User: The target is a methylated-DNA-protein-cysteine methyltransferase related protein from Pseudoxanthomonas: MAQDLSTPESRAQAILSAIRAVPAGQVAGYGEIARRAGLPGRARLVAQVLRKYGAPDLPWYRILLSSGQIAFPEGSKGYREQSQRLRAEGVKVVKGKVIGQKAAPSVDEQIWGPG

The starting nanobody is: QVQLVESGGGLVQAGGSLRLSCAASGNIFILRVMGWYRQTPGSQRELVATIDLDDDDDAGNTNYVDSVKGRFTISGDNAKNTVYLQMSSLKPEDTAVYYCNLKLLGLVGFPDYNYWGQGTQVTVSS

This is the structural model for those sequences.
């Protein structure tokens, strides 16, 4: 059965699950999280879910603007915390931009890869 | 860092029109609201119009203070990171300094953050 996305709660849960699936040391854009949640074009909704339901144990800090930039203004508490957490996972952050990052492979690629 | 640059203010006769622009530079959050506020000496800064901007393809919601409804129109050009305020049927009461605002809505319990332009004078003569 396809994911039931008919209620705000089901959409929020799909988004939260997609965020939790980003592995340590990797990052994803808001639009990519929306796509993985079955909600293409809904990057704004991902941010709304993080505004409403963000929690300390959620890897919110792995989610970036589409440019690869950190999602908080320079000099803010959120900027410092996102930068610090990314660096603690070995992610290189320079002037608020993540560099040298690989996209996480899909589950199907991991299981059925070429070799 | 984000910078806001306003243009388009000036002197105009009552009944005339002006178009204000505000170009934002830098990276901007997905949850952002841009808009225009105005202020006269001795008064608090007053909301004029806002538009919700989205880096995705969603259309932005607009909001207006009652005194400008039907006369002012806010619009956005996401490709240029720019918002516009088309002001028509201007009245002397619209005379003020107009400020561009960018509000970044805070995520994960962090506070909202505001950027303000320097302001542009609009003077409407009778």
């Amino acid at each position: 059965m396809a994911q039931d996305l008919s209620t705000p709660e089901s959409r929020a849960q799909a988004i939260l699950s997609a965020i939790r699936a980003v592995p340590a040391g990797q990052v994803a854009g808001y639009g990519e999280i929306a796509r993985r949640a079955g909600l293409p074009g809904r990057a704004r909704l991902v941010a709304q879910v993080l505004r409403k339901y963000g929690a300390p144990d959620l890897p919110w800090y792995r989610i970036l603007l589409s440019s690869g930039q950190i999602a908080f203004p320079e000099g803010s508490k959120g900027y410092r915390e996102q930068s610090q957490r990314l660096r603690a996972e070995g992610v290189k952050v320079v002037k608020g931009k993540v560099i040298g990052q690989k996209a996480a492979p899909s589950v199907d690629e991991q299981i059925w890869g070429p070799g | 860092q984000v910078q806001l640059v306003e243009s388009g203010g000036g002197l105009v006769q009552a009944g005339g029109s002006l178009r204000l622009s505000c170009a934002a530079s830098g990276n901007i959050f997905i949850l952002r609201v841009m808009g225009w506020y105005r202020q006269t000496p001795g008064s608090q800064r007053e909301l004029v119009a806002t538009i919700d901007l989205d880096d995705d393809d969603d259309a932005g919601n607009t909001n207006y203070v009652d005194s400008v409804k039907g006369r002012f129109t806010i619009s956005g050009d996401n490709a240029k990171n720019t918002v516009y305020l088309q002001m028509s049927s201007l009245k002397p009461e619209d005379t003020a300094v107009y400020y561009c605002n960018l509000k970044l809505l805070g995520l994960v319990g962090f506070p909202d953050y505001n950027y303000w332009g320097q302001g542009t004078q609009v003077t409407v003569s009778s």

Where do they meet?

Advisor: The binder's three loops, CDR1 to CDR3, cover the target helix carrying Arg44, Gln48 and Arg51, and the target loop from Leu65 to Pro73. Numbering is sequential along each chain, without an antibody scheme. All structures and binding outcomes here come from computation, not experiment.

User: What happens with Ile28 to Val and Leu31 to Arg in CDR1?

Advisor: Computed binding goes down sharply. Leu31 lies against target Arg44, Ala47, Gln48 and Arg51, whereas arginine keeps only Gln48, perhaps repelled by the positive charges nearby. The binder shifts, and residue 28 goes from grazing target Leu65 to touching target Trp112.

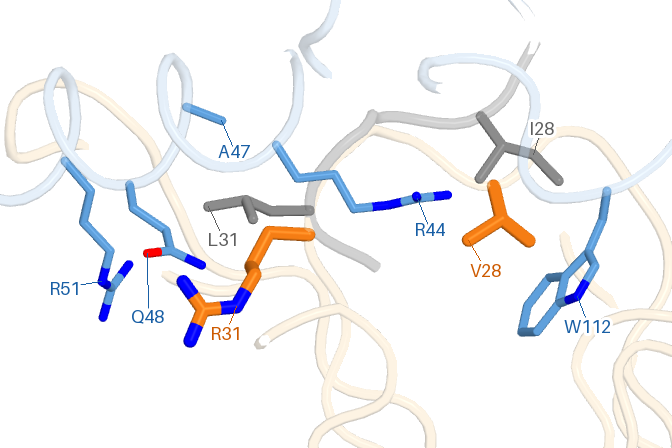
Leu31 to Arg and Ile28 to Val (old side chains gray, new orange), with target Arg44, Gln48, Arg51 and Trp112 (blue). Each close-up shows one of several predicted models, with close polar atoms joined by dashes; the text goes by what most predictions agree on, which may be fewer bonds.

User: And Leu53 to Tyr in CDR2, with Tyr113 to Glu in CDR3?

Advisor: Predicted binding is improved, making this the parent sequence for further mutations. Glu113 keeps the contact with target Pro73 and adds Ser76, a plausible polar partner. Residue 53 loses its backbone hydrogen bond to target Arg44. Neither mutation can be credited alone.

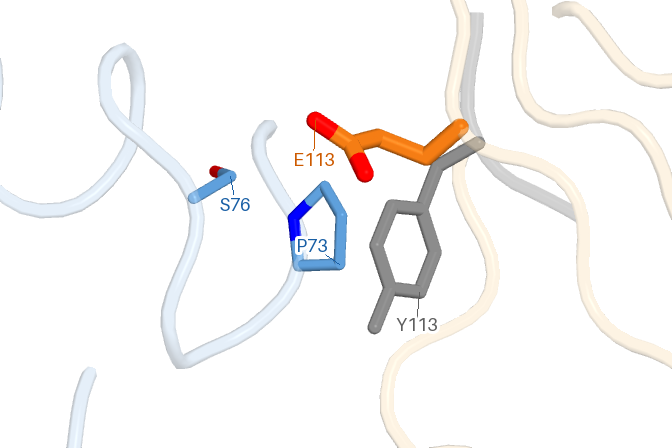
Tyr113 to Glu, with target Pro73 and Ser76.

User: What about Asp112 to Trp in CDR3?

Advisor: The mutant ranks far lower. Asp112 forms a salt bridge with target Arg51, which bulky, neutral tryptophan cannot make. No reliable pose emerges, suggesting that the charge pair helps anchor the loop.

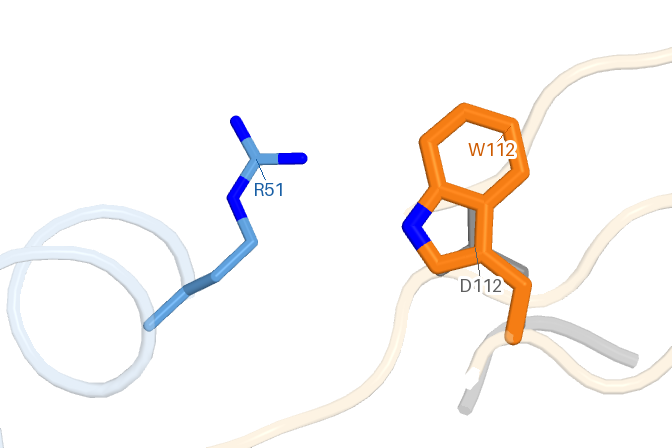
Asp112 to Trp, with target Arg51.

User: How about Leu31 to Tyr with Asp112 to Glu?

Advisor: This is expected to be a much weaker binder. Both side chains grow, potentially disturbing leucine's fit against target Ala47, Gln48 and Arg51, and aspartate's salt bridge. The mutant's placement is too uncertain to tell.

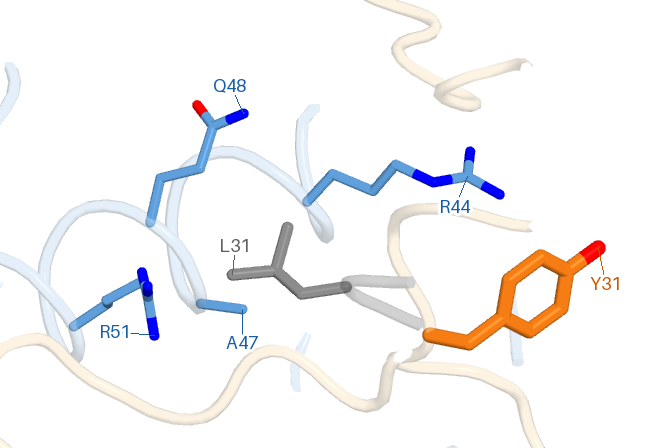
Leu31 to Tyr, overlaid on the parent's pose, with target Ala47, Gln48 and Arg51.

User: What does Leu105 to Val do in CDR3?

Advisor: Predicted binding is reduced. Either residue touches target Arg51, so that contact does not explain the drop. CDR1 contacts rearrange, with Phe29 leaving target Tyr30 and Ala47, so the shorter side chain may act indirectly.

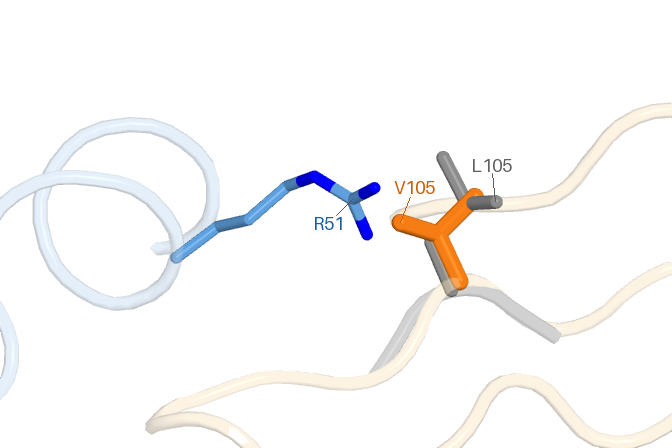
Leu105 to Val, with target Arg51.

User: And Asn27 to Trp in CDR1, with Asp112 to Glu?

Advisor: The pair is predicted to be very damaging. Tryptophan spreads over target Leu65, Ala71, Phe72 and Pro73 but gives up asparagine's hydrogen bond to the target Ile70 backbone. Glu112 keeps the salt bridge, while binder Ile30 and Val108 lose target Tyr30 and Trp60, respectively. The added packing apparently fails to compensate.

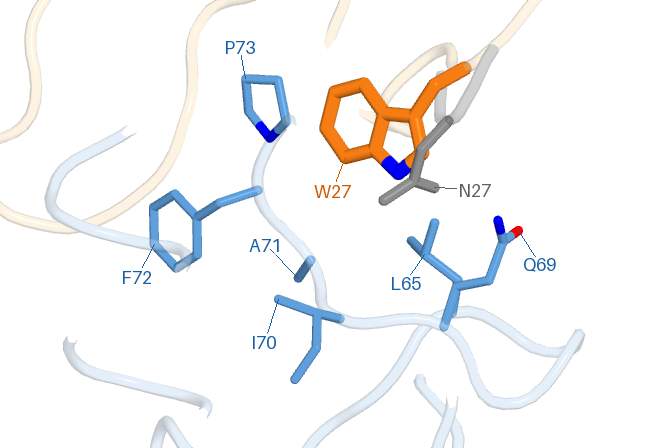
Asn27 to Trp, with target Leu65 and Ile70 through Pro73.

User: What about Asp55 to Leu in CDR2 and Phe110 to Leu in CDR3?

Advisor: Computed binding goes down. Leu55 cannot reproduce aspartate's salt bridge to target Arg42 or its hydrogen bond to the Arg44 backbone. Leu110 retains target Trp60, Phe72, Lys77 and Gly78 but no longer reaches Glu81. Either loss could matter.

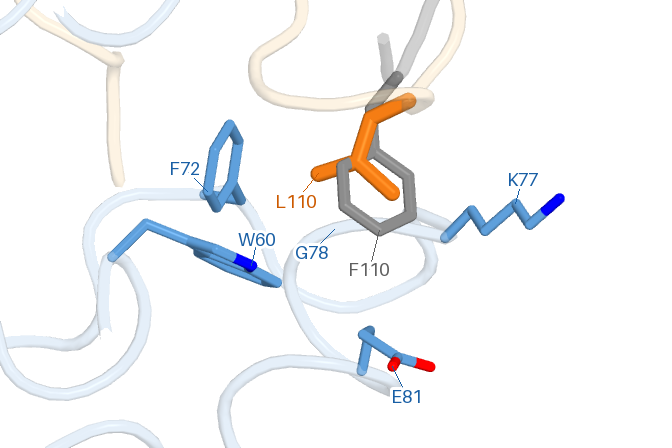
Phe110 to Leu, with target Trp60, Phe72, Lys77, Gly78 and Glu81.

User: How do Asp54 to Asn in CDR2 and Leu105 to Asp fare?

Advisor: Predicted binding is greatly reduced, with no dependable pose. In the parent sequence, the backbone of Asp54 bonds to target Arg44, and Leu105 rests on target Arg51. An acid beside arginine looks attractive, but position 105 may need nonpolar bulk instead.

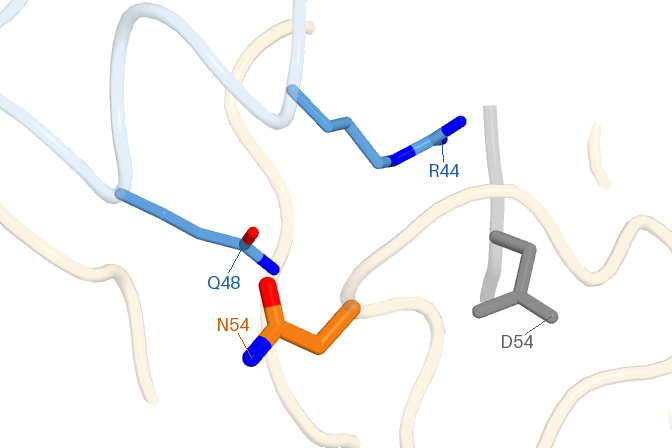
Asp54 to Asn, overlaid on the parent's pose, with target Arg44 and Gln48.

User: And Ile30 to Phe in CDR1, with Phe110 to Trp?

Advisor: This mutant ranks much lower. Phe30 keeps isoleucine's packing partners and adds target Leu65, but loses a backbone hydrogen bond to target Arg44. Trp110 loses target Trp60, and binder Asp55 loses its salt bridge. The larger rings may fit poorly.

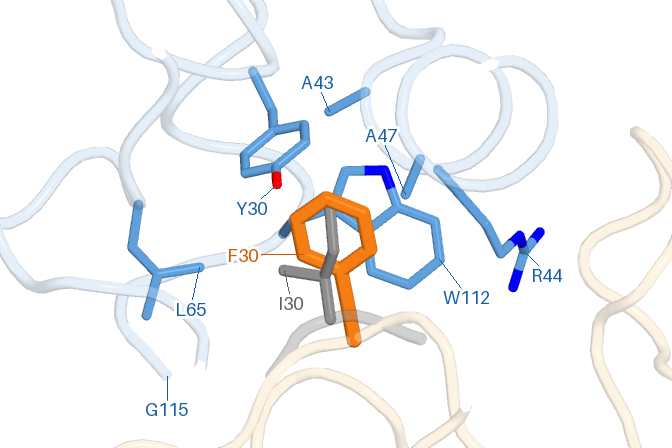
Ile30 to Phe, with target Tyr30, Arg44, Ala47 and Leu65.

User: What does Asp54 to Arg do?

Advisor: Computed binding goes up, and this becomes the parent sequence. The residue's backbone hydrogen bond moves from target Arg44 to Gln48. Binder Asp55 loses its salt bridge with target Arg42 but gains a backbone bond to Arg44, while binder Asp56 settles against Arg42. The benefit may come from rearranging CDR2 rather than from the positive charge itself.

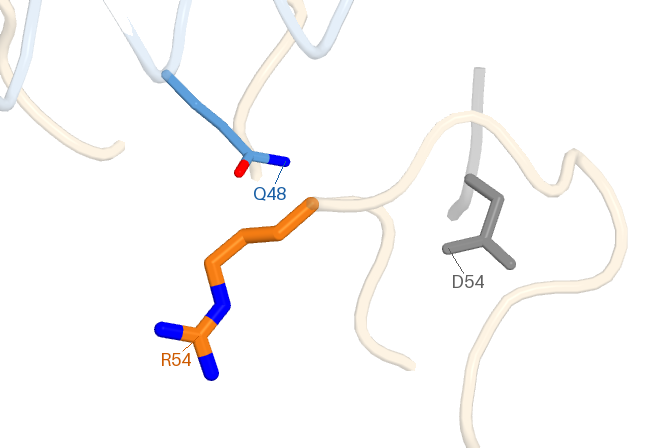
Asp54 to Arg, with the earlier binder overlaid on the new pose beside target Gln48.

User: What about Phe29 to Tyr in CDR1 and Asp56 to Leu in CDR2?

Advisor: A far weaker binder is expected. Asp56 pairs with target Arg42 and hydrogen-bonds to the backbone of Ala43, Arg44 and Leu45, at the start of a helix, where negative charge is generally favorable. Leucine loses all these bonds. Residue 29 also trades target Tyr30, Ala47 and Ala71 for Leu65.

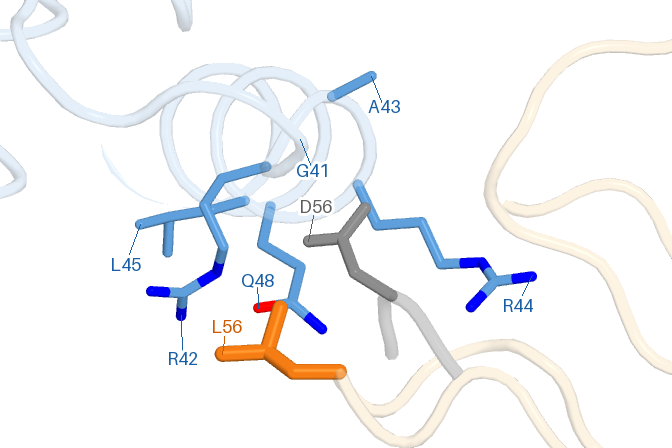
Asp56 to Leu, with target Arg42 through Leu45.

User: And Leu105 to Arg with Asp112 to Glu?

Advisor: Computed binding goes down steeply. Arg105 still touches target Arg51 but brings a like charge beside it, while Glu112 loses the salt bridge and has no stable target contact. Repulsion plausibly replaces attraction.

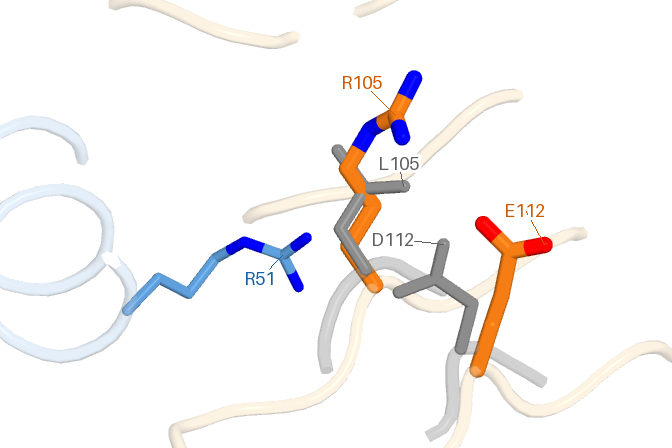
Leu105 to Arg and Asp112 to Glu, with target Arg51.

User: How about Ile28 to Thr and Ile30 to Leu?

Advisor: Together they are predicted to be advantageous, and both join the parent sequence. Residue 28 still only grazes target Leu65. Leu30 keeps target Tyr30, Arg44 and Ala47 and exchanges Ala43 for Leu65, while binder Phe29 moves onto target Phe72 and Pro73. Leucine's different branching may seat CDR1 better, though threonine could contribute.

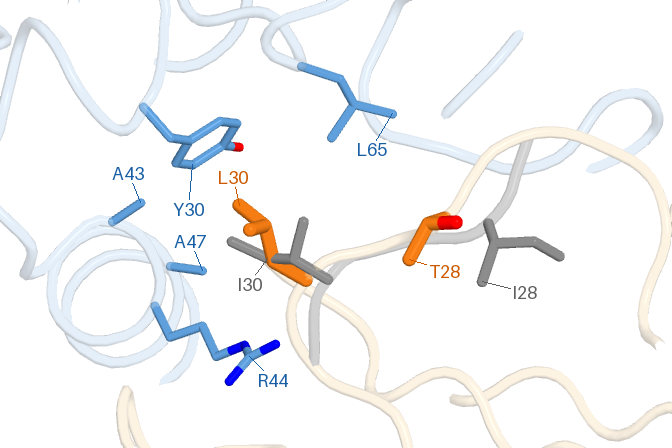
Ile30 to Leu and Ile28 to Thr, with target Tyr30, Arg44, Ala47 and Leu65.

User: What happens with Leu30 to Gly?

Advisor: The mutant ranks lower. Without a side chain, residue 30 loses its hold on target Tyr30, Arg44, Ala47 and Leu65, and binder Phe29 leaves target Phe72 and Pro73. This patch appears to need hydrophobic filling.

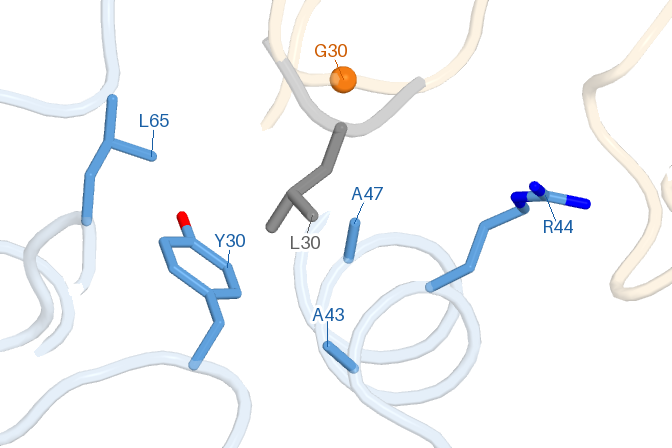
Leu30 to Gly, with target Tyr30, Arg44, Ala47 and Leu65.

User: And Phe29 to Arg with Leu31 to Gln?

Advisor: Predicted binding is strongly reduced. Arg29 abandons target Leu65, Ala71, Phe72 and Pro73 and merely brushes Arg44. Gln31 keeps target Ala47 and Gln48 but loses Arg44 and Arg51. Polar side chains seem poor substitutes for this nonpolar packing.

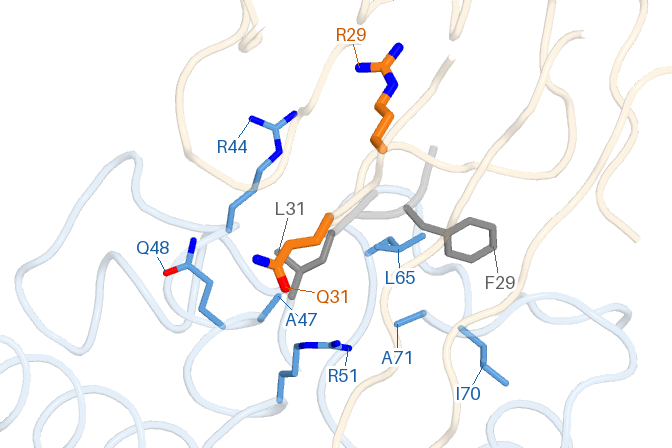
Phe29 to Arg and Leu31 to Gln, with target Arg44, Gln48, Arg51 and Leu65.

User: Which design ranks highest overall?

Advisor: The one carrying Ile28 to Thr, Ile30 to Leu, Leu53 to Tyr, Asp54 to Arg and Tyr113 to Glu. It ranks far above the start, with a confidently predicted interface: QVQLVESGGGLVQAGGSLRLSCAASGNTFLLRVMGWYRQTPGSQRELVATIDYRDDDDAGNTNYVDSVKGRFTISGDNAKNTVYLQMSSLKPEDTAVYYCNLKLLGLVGFPDENYWGQGTQVTVSS

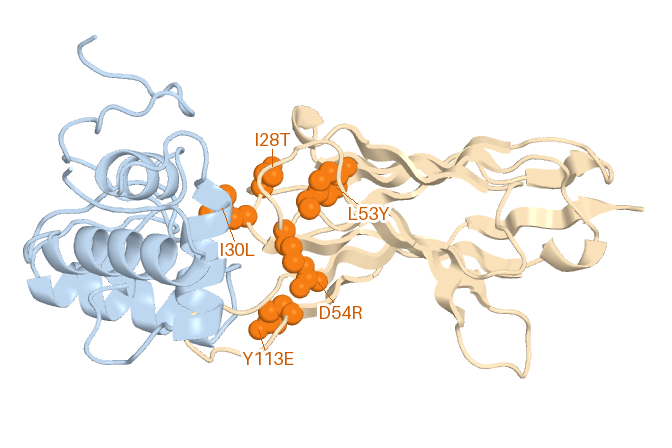
The final complex, with the target pale blue, the binder pale orange and mutated side chains as orange spheres.

User: What does this target want from a binder?

Advisor: The predictions favor hydrophobic packing flanked by well-placed acids. In CDR1, aromatic Phe29 covers the target loop around Phe72, while aliphatic Leu30 and Leu31 lie along the helix. In CDR3, Leu105 meets target Arg51, Phe110 meets target Trp60 and Phe72, and the unmutated Gly106 to Val108 stretch adds packing and backbone bonds. Binder Asp56 and Asp112 pair with target Arg42 and Arg51, respectively, yet position 54 favors arginine over aspartate.

They argue against removing those two acids, shrinking residues 30 or 105, putting charge at 29, 31 or 105, or introducing larger rings at 27, 30, 31 or 110. Many of these warnings rest on paired mutations, so the individual causes remain uncertain.